Substitutions in a minibinder against ribosomal protein uL14

The starting design is a 68-residue helical minibinder, modelled with its first helix lying across the large ribosomal subunit protein uL14 of Neorickettsia sennetsu. All structures and changes in binding described here are computed, not measured.

Starting design: SEAEARYFSLLARLRAVQVAPEAPRAERIAKLRRILRGLRNDPDRHLRSFRRLRREARRELRRVEREQ

Target: MIKKETVLDVADNSGARKVLCIGISGSKKTASIGDVITVSVKKCIPVGKVSAGSIHRAVVVRVKKRSSSSIVVFGDNAVVLLNKQNEMIGTRVFGPTDSLLRRNKGFAKISSLSQEVFQ

Along binder helix 1, E4 and Y7 rest against target F118, F8 against V61, S9 against V93 and L11 against G34. Binder A12 meets target V59 and M88, R15 hydrogen-bonds to the backbone of G34, A16 faces L82, and V19 and A20 reach N86. In helix 2, binder K31 forms a salt bridge with target E87, which also lies near binder E27. In helix 3, binder R48 and S49 contact target Q119 and F118, respectively.

Step 1 changes E to H at position 27 and R to I at position 48, giving what is likely a poorer binder than the starting design. The first substitution removes a negative charge near target E87, and the second replaces the side chain resting on target Q119. The variant cannot be placed reliably, and neither change can be blamed alone.

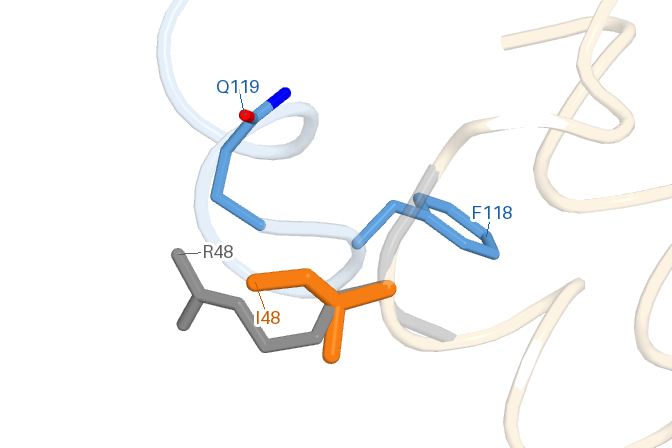
R to I at position 48, overlaid on the earlier pose near target F118 and Q119, with the old side chain gray, the new one orange and target residues blue. Only one of the repeated predictions is pictured each time, with dashes for its possible hydrogen bonds; the discussion ignores those that don't recur across predictions.

In step 2, predicted binding after S to I at position 9 is weaker. The serine lies against target V93, which would seem a suitable neighbor for isoleucine. No dependable binding mode emerges, however, and the contacts leave the loss unexplained.

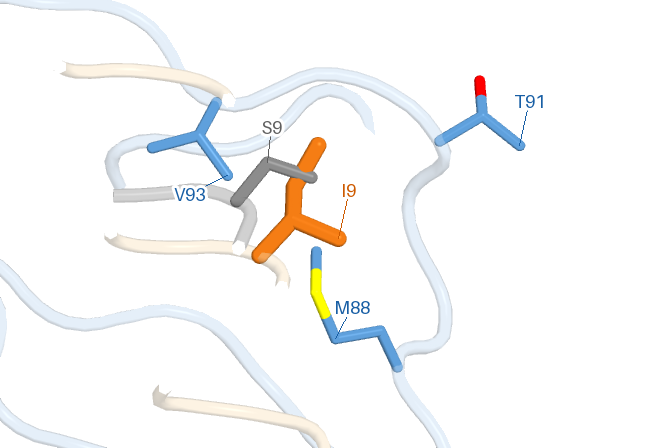
S to I at position 9, with target M88, T91 and V93.

If we introduce E to Y at position 4 and A to L at position 16 in step 3, the prediction is looser binding. Both substitutions add bulk to helix 1, where the original residues meet target F118 and L82. Crowding at either site is plausible, although the variant's placement is too uncertain to show it.

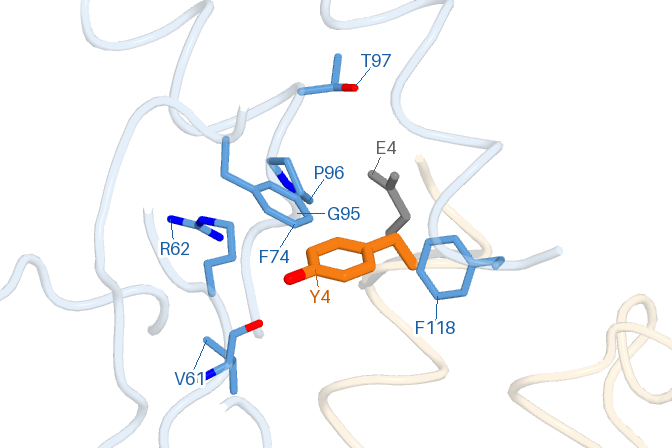
E to Y at position 4, overlaid on the earlier pose among target residues including F74, P96 and F118.

For the step 4 variant, A to L at position 5 and L to W at position 47, binding probably deteriorates. Binder A5 only grazes target V93 and G95, as loop residue L47 does target F118 and Q119. Larger side chains might fill these gaps, but together they yield no well-defined complex.

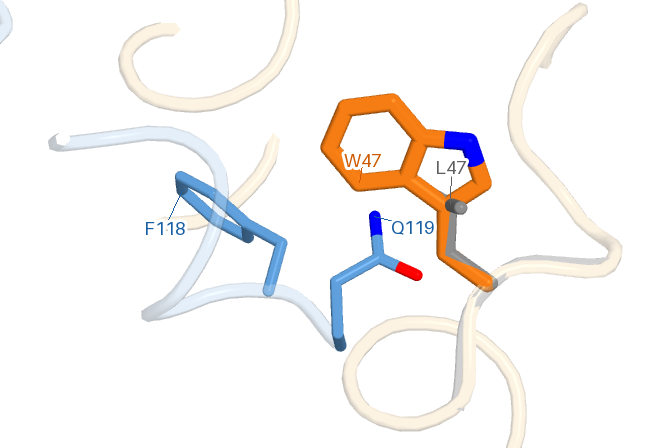
L to W at position 47, overlaid on the earlier pose beside target F118 and Q119.

With A to G at position 16 in step 5, computed binding comes out far stronger than for the starting design. The alanine presses on target L82, whereas glycine only brushes L82 and N86. The binder shifts, and the backbone of its V19 gains a hydrogen bond to target R57. Glycine usually costs helix stability, but removing the methyl group may let this helix settle more favorably. The substitution is carried forward.

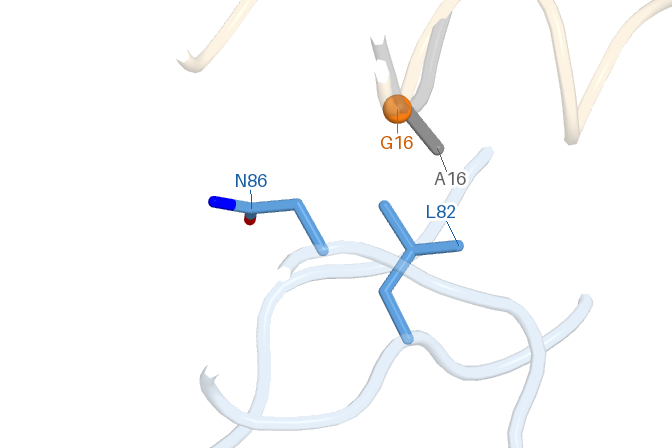
A to G at position 16, with target L82 and N86.

In step 6, modelled binding after A to G at position 5 and K to R at position 31 is stronger than for the best design so far. Binder A5, by now seated on target V93, gives way to a glycine that skims V93, F94 and G95. At position 31, the lysine's salt bridge to target E87 is replaced by hydrogen bonds to the backbone of target Q85 and N86, a role suited to arginine's several donor groups. Binder S9 and R13 also gain contact with target M88. Both substitutions are kept, though their contributions cannot be separated.

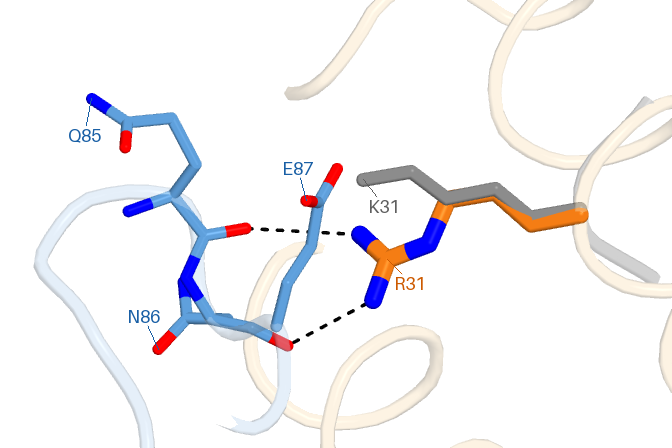
K to R at position 31, with target Q85, N86 and E87.

Step 7 changes A to I at position 3 and R to Y at position 13, likely making a far poorer binder than the best design so far. Binder A3 has no persistent target contact, while R13 leans on target M88. A rigid ring may fit there less well than a flexible arginine, but the variant has no reliable placement and position 3 could also matter.

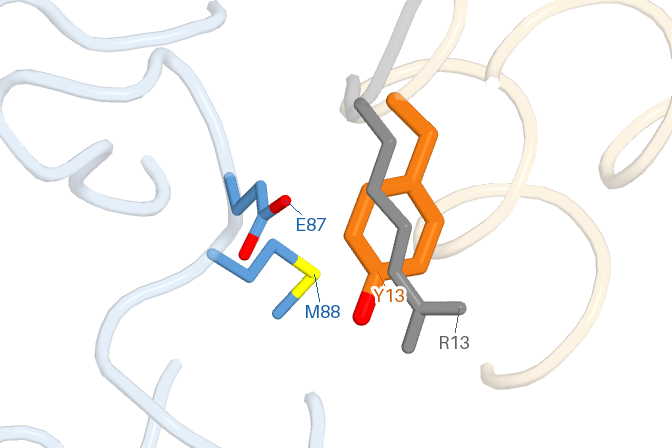
R to Y at position 13, with target E87 and M88.

In step 8, binding after S to I at position 9 is predicted to be stronger. The serine touches target M88 and V93, while the isoleucine settles on M88, a good hydrophobic match. As the binder repositions, its F8 gains target V93, its R13 leaves M88, and its E27 is no longer close to the like charge of target E87. The same substitution is unfavorable in step 2, so its value appears to depend on one or more of the intervening changes at positions 5, 16 and 31. It is carried forward.

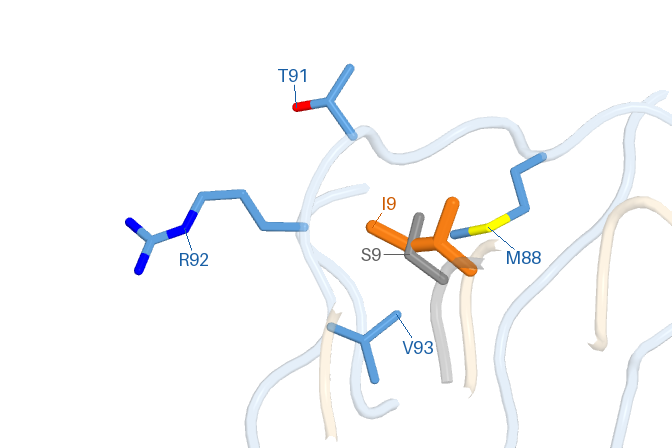
S to I at position 9, with target M88, T91, R92 and V93.

If we introduce G to S at position 16 in step 9, we see far looser predicted binding. Glycine makes only glancing contact with target L82 and N86, and with serine no convincing complex forms. Taken with step 5, this suggests that even a small side chain obstructs the preferred fit.

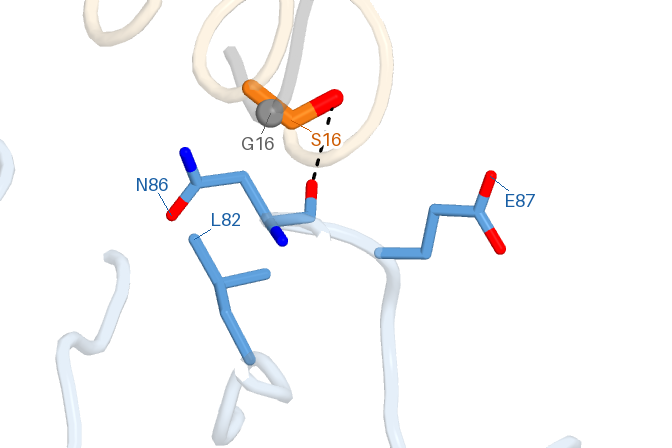
G to S at position 16, with target L82, N86 and E87.

For the step 10 variant, S to E at position 49, binding probably deteriorates sharply. Binder S49 lies against target F118 and hydrogen-bonds to its backbone through both main chain and side chain. Glutamate keeps no lasting contact, and the binder moves. A negative charge may be poorly accommodated beside this aromatic residue near the target's C terminus.

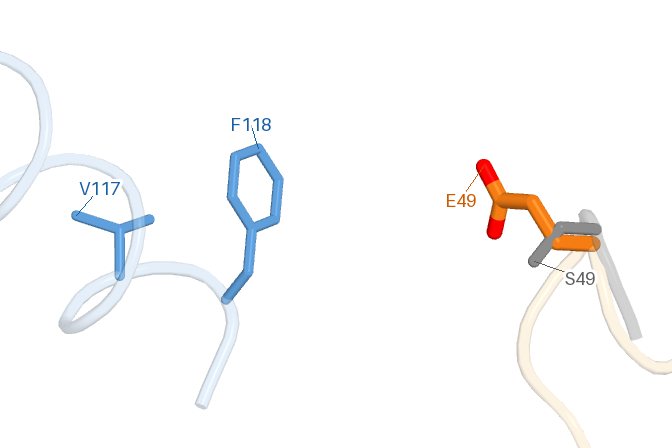
S to E at position 49, with target V117 and F118.

With A to V at position 12 in step 11, computed binding comes out about equal to that of the best design so far. Valine keeps the contacts with target V59 and M88 and adds V80, but binder F8 loses contact with target I33. The gain and loss may cancel, and alanine is retained.

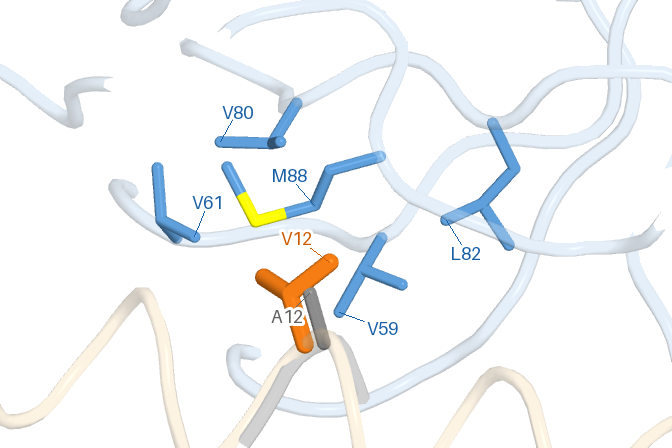
A to V at position 12, with target V59, V61, V80, L82 and M88.

In step 12, predicted binding after E to D at position 4 remains comparable. The shorter aspartate gives up the contact with target F118, and the binder adjusts its position. That contact therefore seems to contribute little, although glutamate stays in the design.

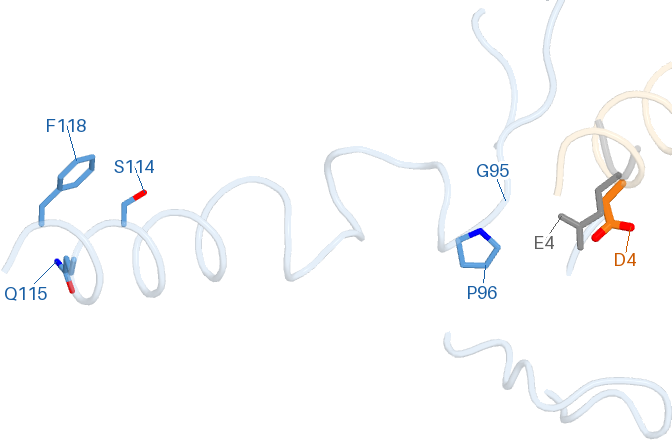
E to D at position 4, with target G95, P96, S114, Q115 and F118.

Step 13 changes A to V at position 20, and the result is likely a much poorer binder than the best design so far. Either residue, in the loop after helix 1, makes only slight contact with target N86, so the contacts do not explain the drop. One possibility is that the branched valine disturbs the loop's conformation.

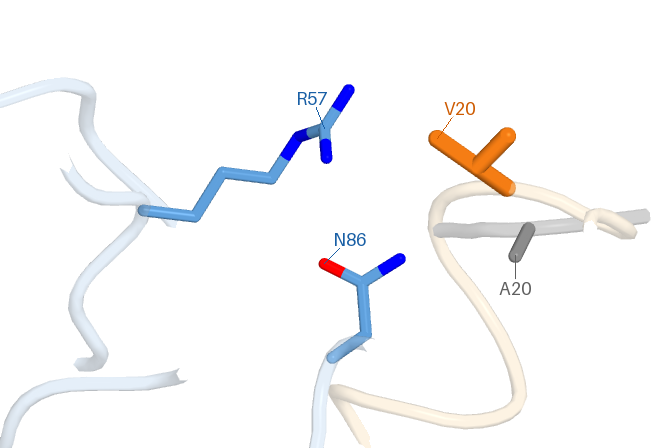
A to V at position 20, with target R57 and N86.

In step 14, expected binding after Y to L at position 7 and R to N at position 15 is far weaker. Binder Y7 rests on target F118, while R15 runs across target V36 and V59 and hydrogen-bonds to the G34 backbone. Leucine lacks the aromatic ring and asparagine lacks the reach. Either could be responsible, as the variant cannot be positioned with any certainty.

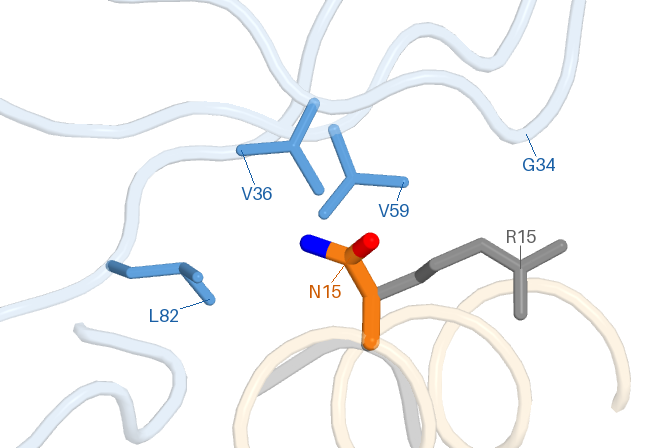
R to N at position 15, overlaid on the earlier pose with target G34, V36, V59 and L82.

If we introduce R to M at position 31 in step 15, the prediction is much looser binding. The methionine side chain cannot donate the hydrogen bonds that arginine makes to the backbone of target Q85 and N86. It finds no stable contact and the binder shifts, suggesting that this target loop needs a polar partner and that length alone is insufficient.

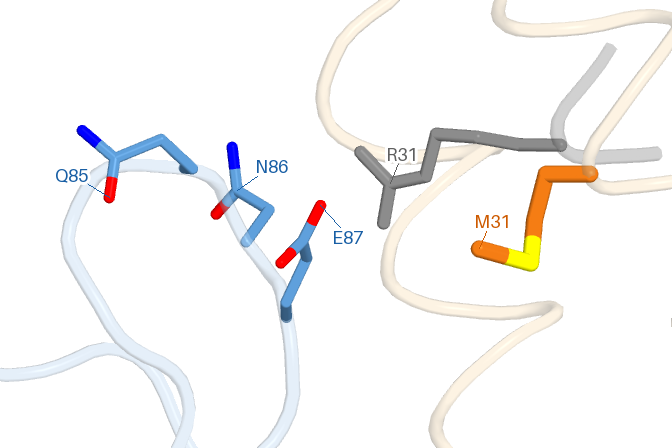
R to M at position 31, with target Q85, N86 and E87.

For the step 16 variant, E to R at position 4 and G to A at position 16, binding probably deteriorates greatly. The pair reverses a charge beside target F118 and restores the methyl group facing target L82, leaving the complex poorly defined. Steps 5 and 9 make position 16 a plausible cause, but an effect of the arginine is not excluded.

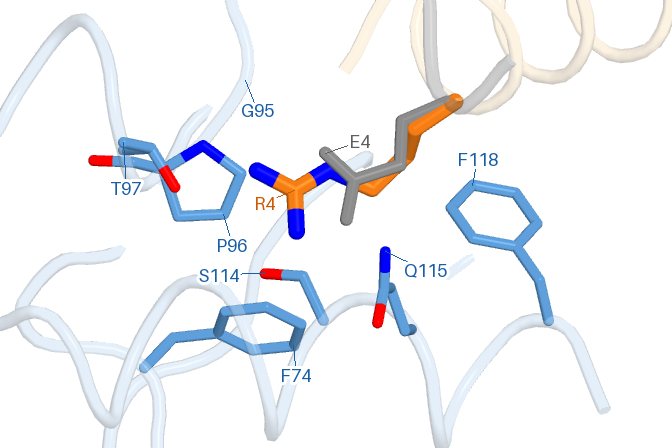
E to R at position 4, overlaid on the earlier pose among target residues including P96, S114 and F118.

With F to Y at position 8 and L to F at position 11 in step 17, modelled binding comes out far weaker than for the best design so far. Binder F8 sits among target I33, V61 and V93, and L11 lightly touches target G34. Burying a hydroxyl in that hydrophobic patch could be costly, as could a ring crowding G34. There is no trustworthy structure to distinguish these explanations.

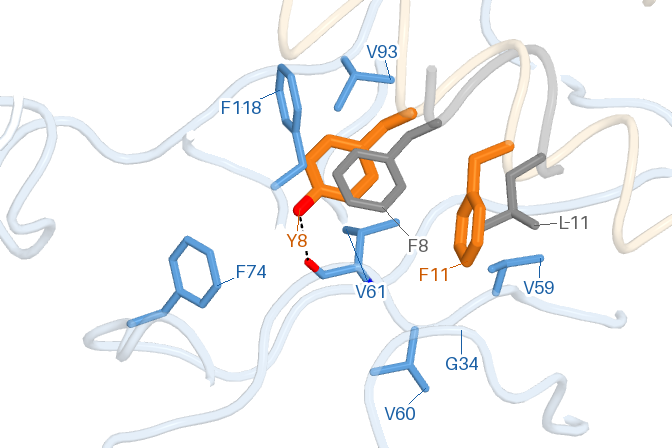
F to Y at position 8 and L to F at position 11, with target residues including G34, V61 and V93.

In step 18, computed binding after S to Q at position 49 remains comparable. Glutamine loses the hydrogen bonds to the backbone of target F118 but still lies against that residue. Comparison with glutamate in step 10 suggests that a neutral side chain staying in contact matters more than those bonds. Serine is retained.

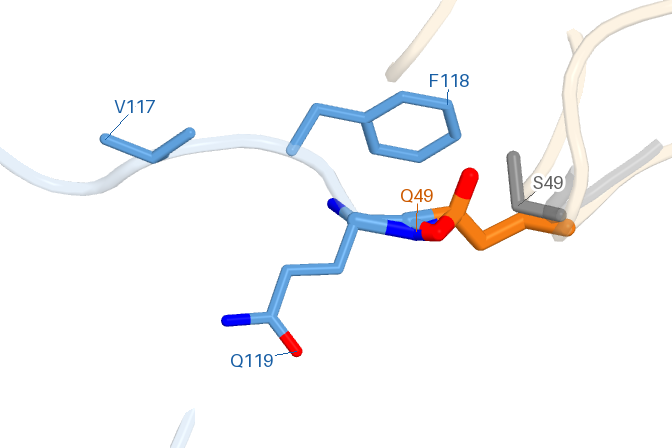
S to Q at position 49, with target V117, F118 and Q119.

Step 19 changes E to Q at position 4 and R to E at position 31, likely producing a far poorer binder than the best design so far. The first substitution neutralizes the residue beside target F118. The second removes the donors to the backbone of target Q85 and N86 and could put a negative charge near E87. Step 15 points toward position 31, but the two changes are not separated and the binding mode is unresolved.

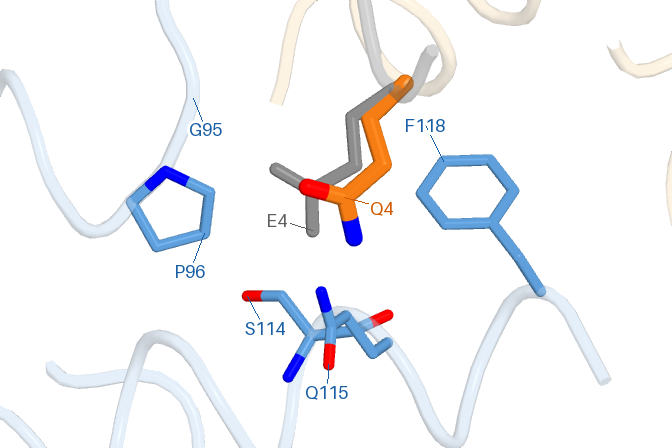
E to Q at position 4, overlaid on the earlier pose with target G95, P96, S114, Q115 and F118.

The best design overall is that of step 8, which has a confidently modelled interface and is predicted to bind far better than the starting design. It carries A to G at position 5, S to I at position 9, A to G at position 16 and K to R at position 31.

Final design: SEAEGRYFILLARLRGVQVAPEAPRAERIARLRRILRGLRNDPDRHLRSFRRLRREARRELRRVEREQ

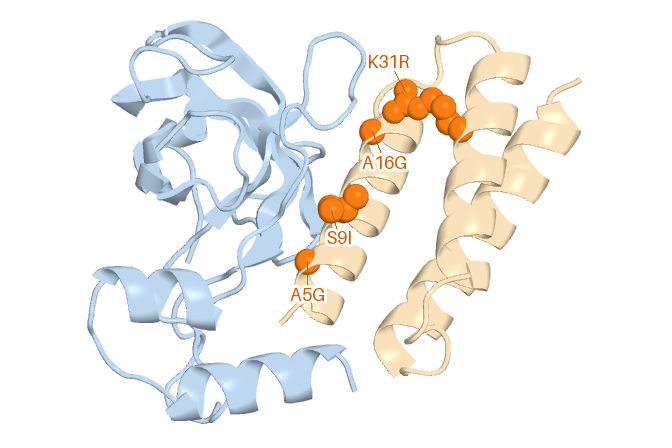
The final complex, with the target pale blue, the binder pale orange and the side chains that differ from the start as orange spheres.

Against this target, the predictions favor a helix that fits closely over a hydrophobic surface. That fit uses phenylalanine at binder position 8 against target I33, V61 and V93, alanine or valine at 12 against V59 and M88, and glycine at 16 opposite L82. Isoleucine at 9, against target M88, helps in the design that already has G5, G16 and R31. Around this core, the predictions favor arginine at 31 to hydrogen-bond with the backbone of target Q85 and N86, and a neutral polar residue, serine or glutamine, at 49 beside target F118. Binder Y7 and R15 are best kept, although the evidence for them, as for F8, comes from paired substitutions. Position 4 accepts either acidic residue. The changes most clearly disfavored are adding a side chain at 16, valine at 20, removing the hydrogen-bond donors at 31, and glutamate at 49.